Substitutions in a minibinder against McjD

The target is the ABC transporter domain of McjD, the microcin-J25 export ATP-binding/permease protein of Escherichia coli.

Target sequence: LSIRELSFSYSDDKKILNSVSLDLFTGKMYSLTGPSGSGKSTLVKIISGYYKNYFGDIYLNDISLRNISDEDLNDAIYYLTQDDYIFMDTLRFNLRLANYDASENEIFKVLKLANLSVVNNEPVSLDTHLINRGNNYSGGQKQRISLARLFLRKPAIIIIDEATSALDYINESEILSSIRTHFPDALIINISHRINLLECSDCVYVLNEGNIVASGHFRDLMVSNEYISGLASV

Starting binder sequence: GIEEEEAEVKAWIEIVTLMIREKRIALGIVQEMLAAADEDGDKDLEKALEAEDERIDTEIFRLMRHLREEKKYYRREQEERAAQ

Modelled complex:
């Protein structure tokens, strides 16, 4: 993923991104961090095809993002979040949204990987209806459904946003290890403020007011960058 | 049956579309309030409204991703039905 002189404004009044350039390589993990309003969420939304009225160029494997259909881009990117939407329908339906052609054997395999093969001490049924946006499941179980969807989608790009904080049975390290094991060639982009994810990143980019103001390994930035040093004070 | 499953996903497409429309209306209201707060110079209110703007926009972003998934599912159901 190559980003070249990317600029973006919601309106003519204020630039949110100001000529941002970076290269993000497959099989690597990156963190985009910075204070609220720095542009990190906007950058991810542009990469995902949500905002199209930007200046500059974005290439995914030498293909301009402007020449990739919304469907193909949505298939290539998985946005891993705790508050993923769960439809009032069967577990089968919710999982097949990620991969329509998944066999039942493949679905049970990913449920085992996501630690969802047993719910309330009983084997899970694919025909169980999820009620009240999955309220018959805990918050951690809802997150594991999102993780199962990830394993079924098999995306090229995985975006992490606060996804790991509420898991009762899987911590951040286990989730990240599982992702790296099953998707060794995926590009991982973290926009959460979690120190563990920053430490695990191959490169951290610090954004401020739409500009990249620092980059490097977390340990080096802990010494040289005031924003990064401030995150460790909590 | 398969016709019932098609009808279910079509209904979900309609529901999510309405949710997106409602949130876009809410976003427009927040943006009007933000413009008024900026004119008044109320920096604390501006900061709160900017956070709300981002929150609602992120909800729309996530719903649009789900809508694309639902539409793909529906198209695949129609293709499977036609192949029979």
């Amino acid at each position: 993923l190559s980003i070249r002189e990317l600029s973006f404004s919601y309106s003519d009044d204020k630039k949110i991104l100001n000529s941002v350039s970076l290269d993000l390589f497959t099989g690597k993990m990156y963190s985009l961090t910075g204070p609220s309003g720095s542009g990190k969420s906007t950058l991810v939304k542009i990469i995902s095809g949500y905002y199209k009225n930007y200046f500059g160029d974005i290439y995914l494997n030498d293909i301009s993002l402007r020449n990739i259909s919304d469907e193909d881009l949505n298939d290539a990117i998985y946005y891993l979040t705790q508050d993923d939407y769960i439809f009032m329908d069967t577990l089968r339906f919710n999982l097949r949204l990620a991969n329509y052609d998944a066999s039942e054997n493949e679905i049970f395999k990913v449920l085992k990987l996501a630690n969802l093969s047993v719910v309330n001490n009983e084997p899970v049924s694919l025909d169980t209806h999820l009620i009240n946006r999955g309220n018959n499941y805990s918050g951690g179980q809802k997150q594991r459904i999102s993780l199962a969807r990830l394993f079924l989608r098999k995306p090229a790009i995985i975006i992490i946003d606060e996804a790991t904080s509420a898991l009762d049975y899987i911590n951040e390290s286990e989730i990240l290890s599982s992702i790296r094991t099953h998707f060794p060639d995926a590009l991982i982009i973290n926009i959460s403020h979690r120190i563990n994810l920053l430490e695990c990143s191959d490169c951290v980019y610090v954004l401020n007011e739409g500009n990249i103001v620092a980059s490097g390994h977390f340990r080096d930035l802990m010494v040289s960058n005031e924003y990064i040093s401030g995150l460790a004070s909590v | 049956g398969i016709e019932e499953e098609e009808a279910e996903v079509k209904a979900w497409i309609e529901i999510v579309t309405l949710m997106i429309r409602e949130k876009r209306i809410a976003l427009g209201i927040v943006q009007e309030m933000l413009a008024a707060a900026d004119e008044d110079g109320d920096k604390d209110l501006e900061k709160a409204l900017e956070a709300e703007d981002e929150r609602i926009d992120t909800e729309i972003f996530r719903l649009m991703r789900h809508l694309r998934e639902e539409k793909k599912y529906y198209r695949r159901e129609q293709e499977e039905r036609a192949a029979q």

All structures and effects on binding described here are computed predictions, not measurements.

Problem 1. K72, in the binder's second helix, rests against target E71 and forms a salt bridge with D75. Is K72V predicted to harm or help the complex?

Solution. It is predicted to harm it, so the starting design stays. Valine touches target E71 and N74, but the binder shifts and its W12 loses contacts with target D89 and F93. A likely cause is the loss of a positive charge beside an acidic patch.

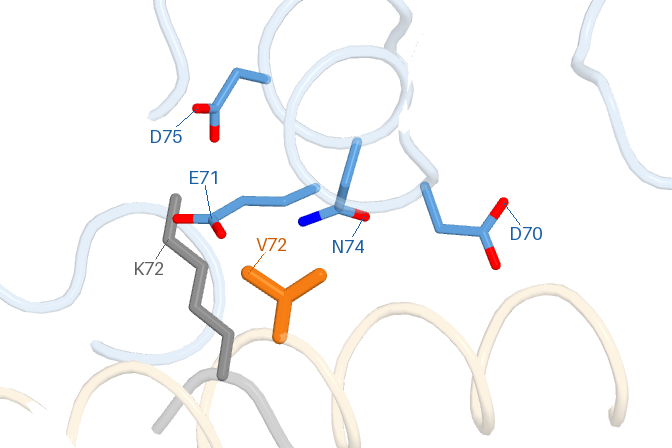
K72V is shown with the old side chain in gray, the new one in orange, and target D70, E71, N74 and D75 in blue. In every panel, a dashed line is a polar contact in that particular model; only those that persist from model to model count as bonds in the text.

Problem 2. Binder R62, in the second helix, lies against target T81. Give a verdict on R62I: tighter, looser or the same predicted binding?

Solution. Tighter in the model, and this becomes the best design so far. Isoleucine meets target Y79, while binder R65 gains contacts with target N74. The old arginine had no salt bridge, so a compact hydrophobic side chain probably suits this spot beside an aromatic ring better.

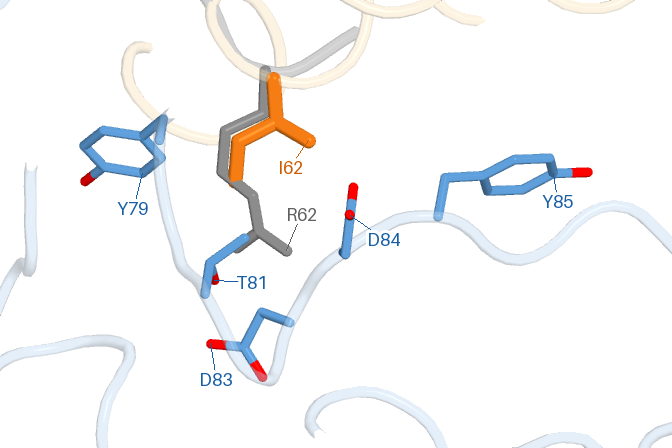
R62I is shown with target Y79, T81, D83, D84 and Y85.

Problem 3. E8, in the binder's first helix, sits near the like-charged target D89. In the second helix, F61 nestles among target K45, S48, Y50 and Y79, and binder E77 touches and hydrogen-bonds to target Y100. Do E8R, F61M and E77V make the modelled association less stable?

Solution. Yes, predicted stability falls, and the set is dropped. R8 gains a salt bridge to target D89, but M61 loses target S48 and V77 loses the hydrogen bond. Flexible methionine may fill the site less well than a flat ring, though no substitution is isolated here.

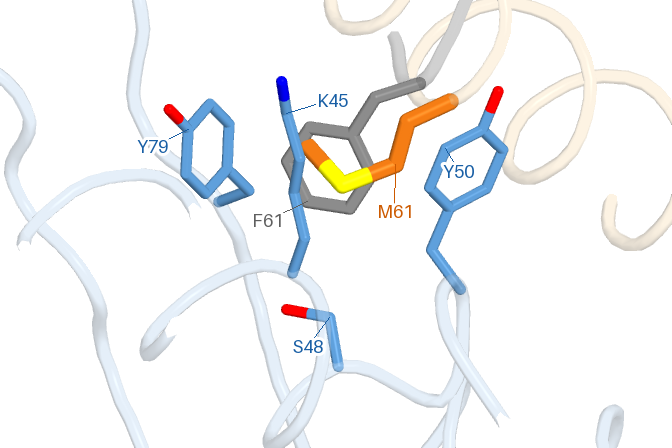
F61M is shown with target K45, S48, Y50 and Y79.

Problem 4. Late in the second helix, binder K72 and R76 pair with target D75 and D101 respectively, while binder R76 and E80 touch target Y100. May I ask whether K72N, R76V and E80M are bad news for predicted binding?

Solution. Yes, the prediction is far worse, and none is kept. The binder cannot be placed reliably, so its new contacts are unknown. Removing positive charges that face target aspartates is a plausible cause.

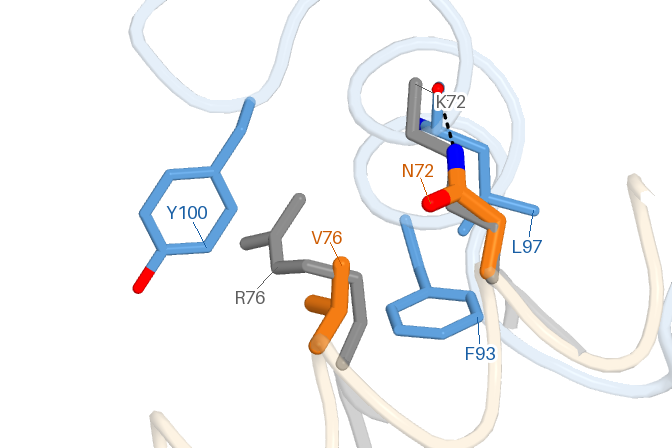
R76V and K72N are shown with target F93, L97 and Y100, with the old binder overlaid on the new pose.

Problem 5. Binder H66, in the second helix, hydrogen-bonds to target D84 and touches F87, while binder R76 meets target Y100 and D101. Are H66R and R76V expected to be harmful or helpful?

Solution. Harmful, by prediction, and both are dropped. R66 pairs with target D84 but approaches the positive R149. V76 keeps target Y100 and loses the salt bridge to D101. Either the repulsion or the lost pairing could be responsible.

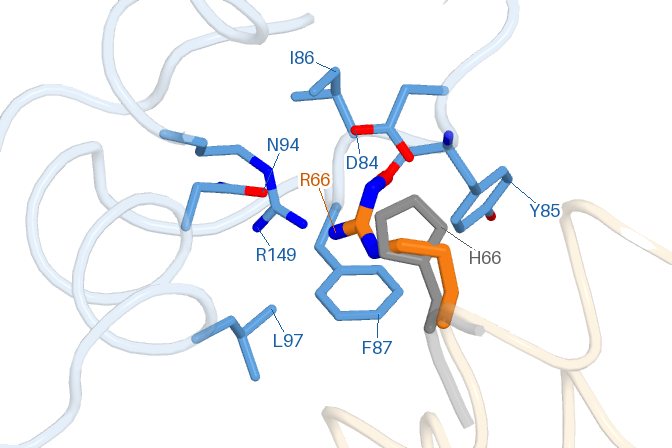
H66R is shown with target D84, Y85, F87 and R149.

Problem 6. Binder E8 lies near target D89. In the second helix, A48 has no lasting target contact, and R68 touches target N74 and forms a salt bridge with D70. What is the verdict on E8M, A48I and R68I: tighter, looser or the same in the model?

Solution. Predicted binding is about the same, and the set is not kept. M8 reaches target F93, I48 makes no lasting contact, and I68 lies against target D70, E71 and N74. New packing may offset the lost salt bridge.

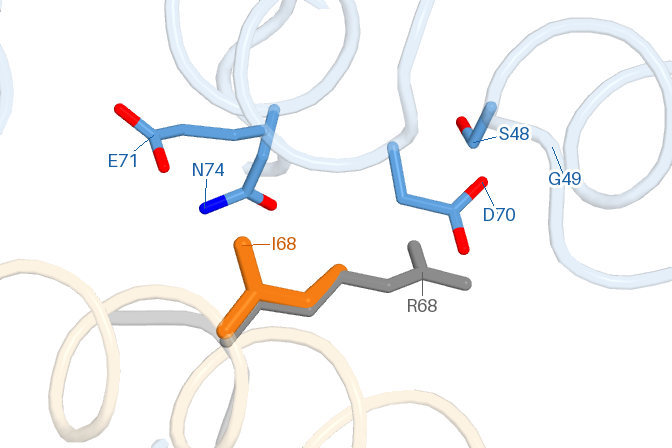
R68I is shown with target D70, E71 and N74.

Problem 7. Binder F61 sits among target K45, S48, Y50 and Y79, and E69, further along the binder's second helix, pairs with target R153. Do F61M and E69D make the computed association less stable?

Solution. Yes, it is predicted to be less stable, and the pair is dropped. D69 keeps the salt bridge and adds contacts with target N74 and L97, while M61 again loses target S48. F61M is shared with design 3, which makes it the likelier cause without proving it.

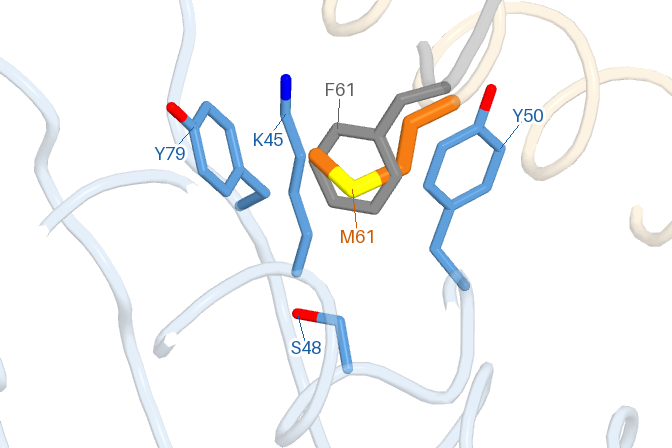
F61M is shown beside target K45, S48, Y50 and Y79.

Problem 8. Binder R68 touches target N74 and pairs with D70. Would you say R68Y is bad news for predicted binding?

Solution. No, the prediction is neither good nor bad, and arginine stays. Tyrosine touches the same residues and hydrogen-bonds to target D70, which suggests that this position does not need a charge.

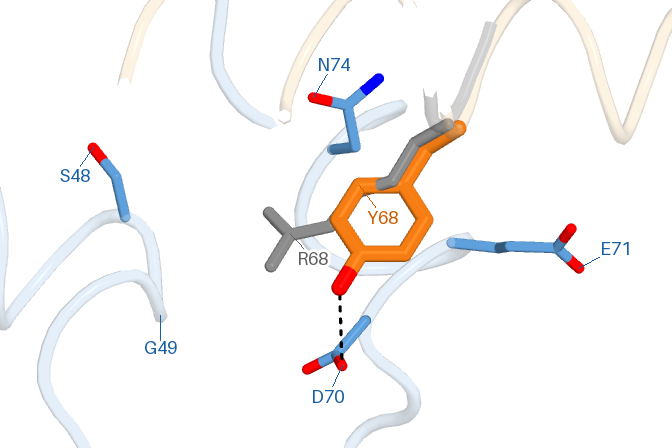
R68Y is shown with target D70, E71 and N74.

Problem 9. Binder E8 lies near target D89, binder E69 pairs with target R153, and binder E77 hydrogen-bonds to target Y100. Are E8M, E69D and E77V predicted to be harmful or helpful?

Solution. Slightly helpful in the model, so all three join R62I in the best design so far. M8 rests on target D89 and F93, and V77 on target Y100. D69 keeps target R153, hydrogen-bonds to N74 and touches L97, though it nears the acidic D75. Less repulsion at position 8 and the added contacts may contribute, but the credit cannot be divided.

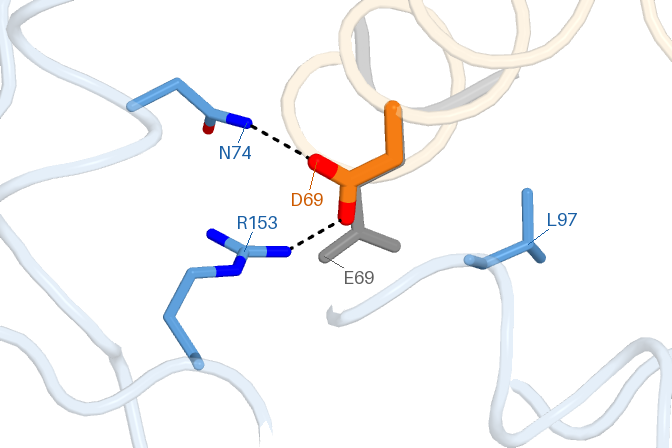
E69D is shown with target N74, L97 and R153.

Problem 10. Binder D38, in the first helix, has no regular contact with the target. Give a verdict on D38K: tighter, looser or the same predicted binding?

Solution. About the same, as computed, and D38 stays. Lysine makes no regular contact either, so the charge reversal is probably too distant to matter.

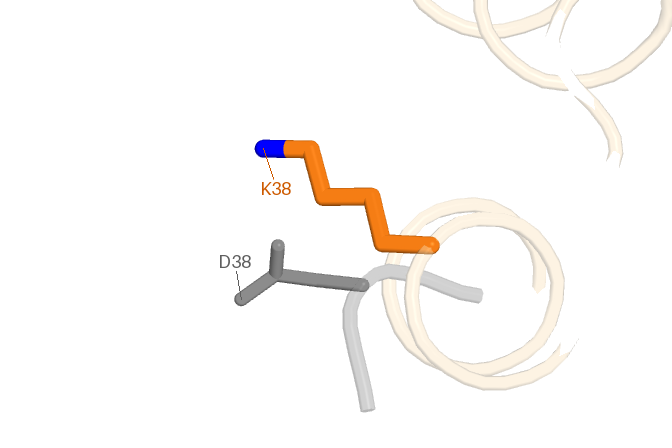
D38K is shown with no target residue near enough to draw.

Problem 11. Binder I15, in the first helix, has no lasting target contact, and E70, in the second, leans on target F87. Do I15Y and E70L make the modelled association less stable?

Solution. No, predicted stability is about the same, and the pair is not kept. Y15 only grazes target Y85, while L70 meets target F87, F93 and L97. Binder V9 and D69 lose their contacts with that patch, perhaps cancelling any gain.

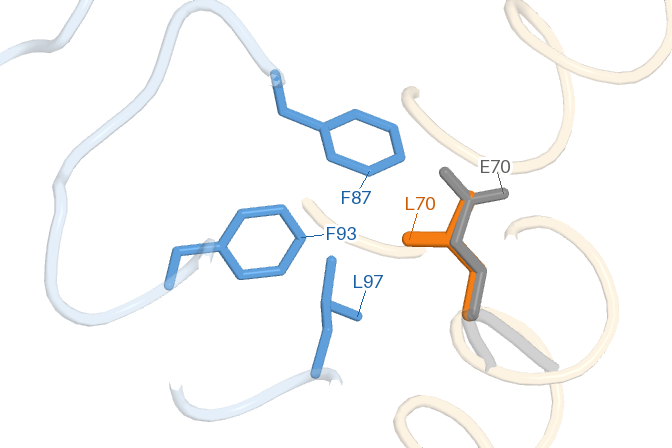
E70L is shown with target F87, F93 and L97.

Problem 12. Binder R65, in the second helix, hydrogen-bonds to target N74 and the backbone of I77. Binder D69 also bonds to target N74 and pairs with R153. May I ask whether R65Y and D69L are bad news for predicted binding?

Solution. Yes, bad news in the model, and both are dropped. Y65 lies against target N74 and Y78, and L69 against target L97 and R153. This packing apparently cannot replace the polar network, though either substitution could be at fault.

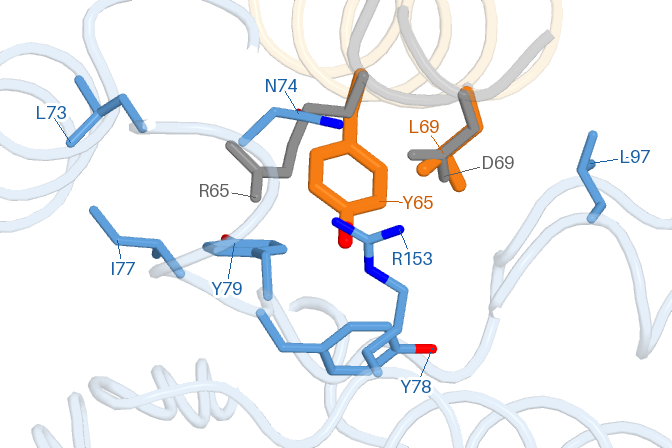
R65Y and D69L are shown with target N74, I77, Y78, L97 and R153.

Problem 13. Binder M8 rests on target D89 and F93. Is M8R expected to harm or help the complex?

Solution. Neither, as the prediction is roughly neutral, and M8 stays. Arginine keeps target F93 and pairs with D89, but binder E5 loses its salt bridge to target R96. The changes may balance out.

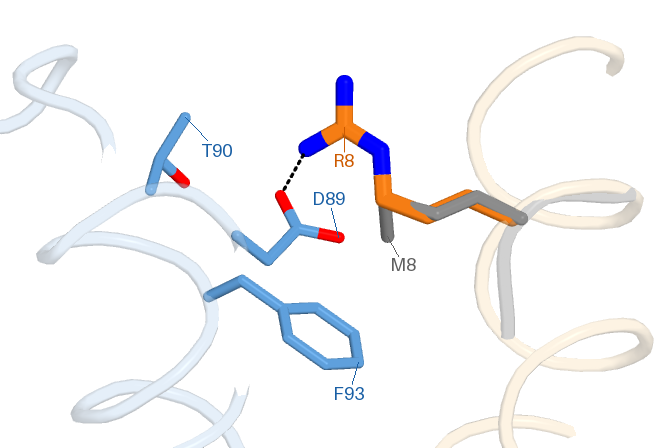
M8R is shown with target D89, T90 and F93.

Problem 14. M8A shortens the same binder side chain beside target D89 and F93. Is computed binding tighter, looser or the same?

Solution. About the same, by prediction, and M8 again stays. Alanine only brushes target D89, so methionine's packing seems to add little.

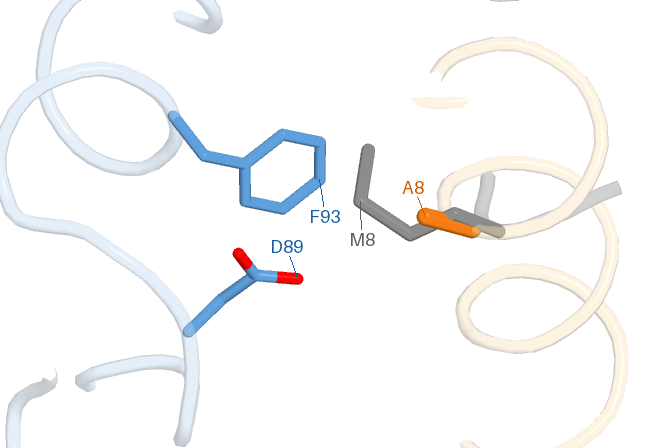
M8A is shown with target D89 and F93.

Problem 15. Binder D57, in the second helix, forms a salt bridge with target K45 and hydrogen bonds with Y50 and Y51. Does D57F make the modelled association less stable?

Solution. Yes, it is predicted to be far less stable, and D57 stays. Phenylalanine touches the same residues without those polar bonds, and binder T58 and F61 also lose their hold on target K45. Aspartate probably anchors this region through its charge and hydrogen bonding.

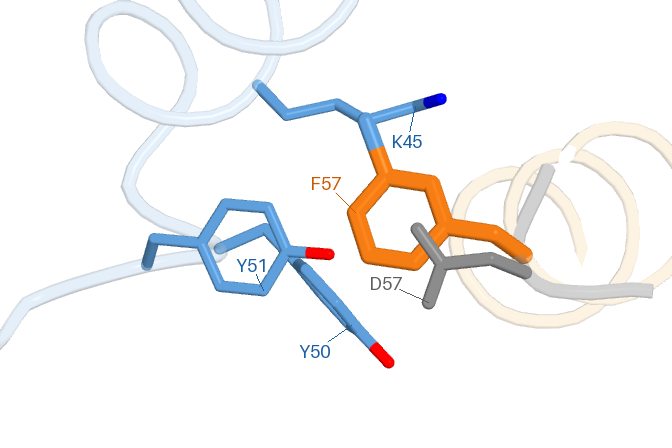
D57F is shown with target K45, Y50 and Y51.

Problem 16. Binder R68 pairs with target D70 and touches N74, and binder E70 leans on target F87. Would you say R68I and E70L are bad news for predicted binding?

Solution. No, they are slightly good news in the model, and both enter the best design so far. I68 lies along target D70, E71 and N74, and L70 meets target F87, F93 and L97. Leucine plausibly suits that hydrophobic patch better than glutamate. Each substitution also appeared in a neutral design, however, so neither earns the credit alone.

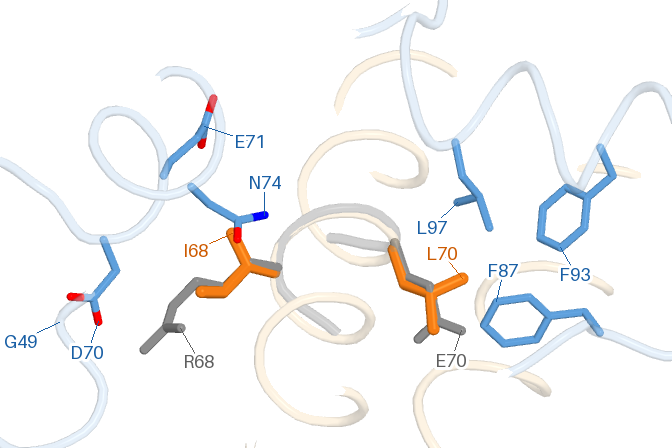
R68I and E70L are shown with target D70, E71, N74, F87, F93 and L97.

Problem 17. In the binder's first helix, M8 touches target D89 and F93, while binder I15 and A35 have no lasting target contact. Are M8R, I15H and A35E predicted to be harmful or helpful?

Solution. Neither, as computed binding hardly changes, and none is kept. R8 pairs with target D89 but leaves F93, H15 grazes target Y85, and E35 makes no lasting contact. These positions appear tolerant of change.

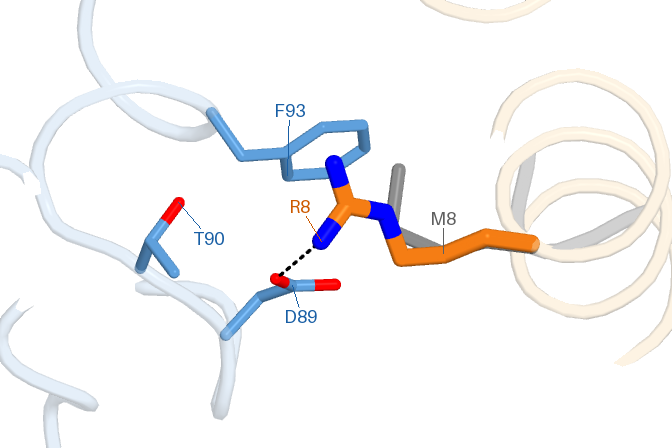
M8R is shown beside target D89, T90 and F93.

The overall best is design 16, which carries E8M, R62I, R68I, E69D, E70L and E77V. It is predicted to bind far better than the start, and its interface is modelled with confidence.

Final binder sequence: GIEEEEAMVKAWIEIVTLMIREKRIALGIVQEMLAAADEDGDKDLEKALEAEDERIDTEIFILMRHLIDLKKYYRRVQEERAAQ

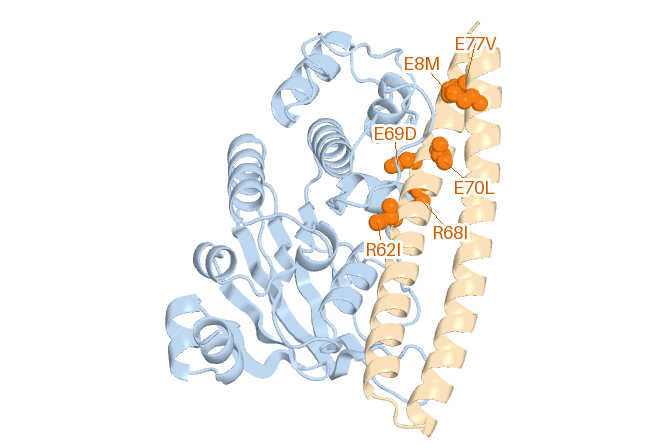
The final complex is shown with the target in pale blue, the binder in pale orange, and side chains that differ from the start as orange spheres.

The predictions favor a binder whose second helix matches the target's polar groups: aspartate at 57 for target K45, Y50 and Y51, arginine at 65 for target N74 and nearby backbone, and an acidic residue at 69 for target R153. They also favor histidine at 66 beside target D84, and positive side chains at 72 and 76 for target D75 and D101. Of these positions, only 57 and 72 were changed alone.

Between the polar sites, the predictions favor hydrophobic side chains, most clearly isoleucine at 62 and, on evidence from combined substitutions, phenylalanine at 61 and leucine at 70. The latter shares the patch around target F87 and F93 with binder W12, which was never varied. Binder positions 8 and 68 accept varied chemistry, and changes at 15, 35, 38 and 48 show little effect. The main thing to avoid is trading the polar anchors for hydrophobic bulk, above all at position 57.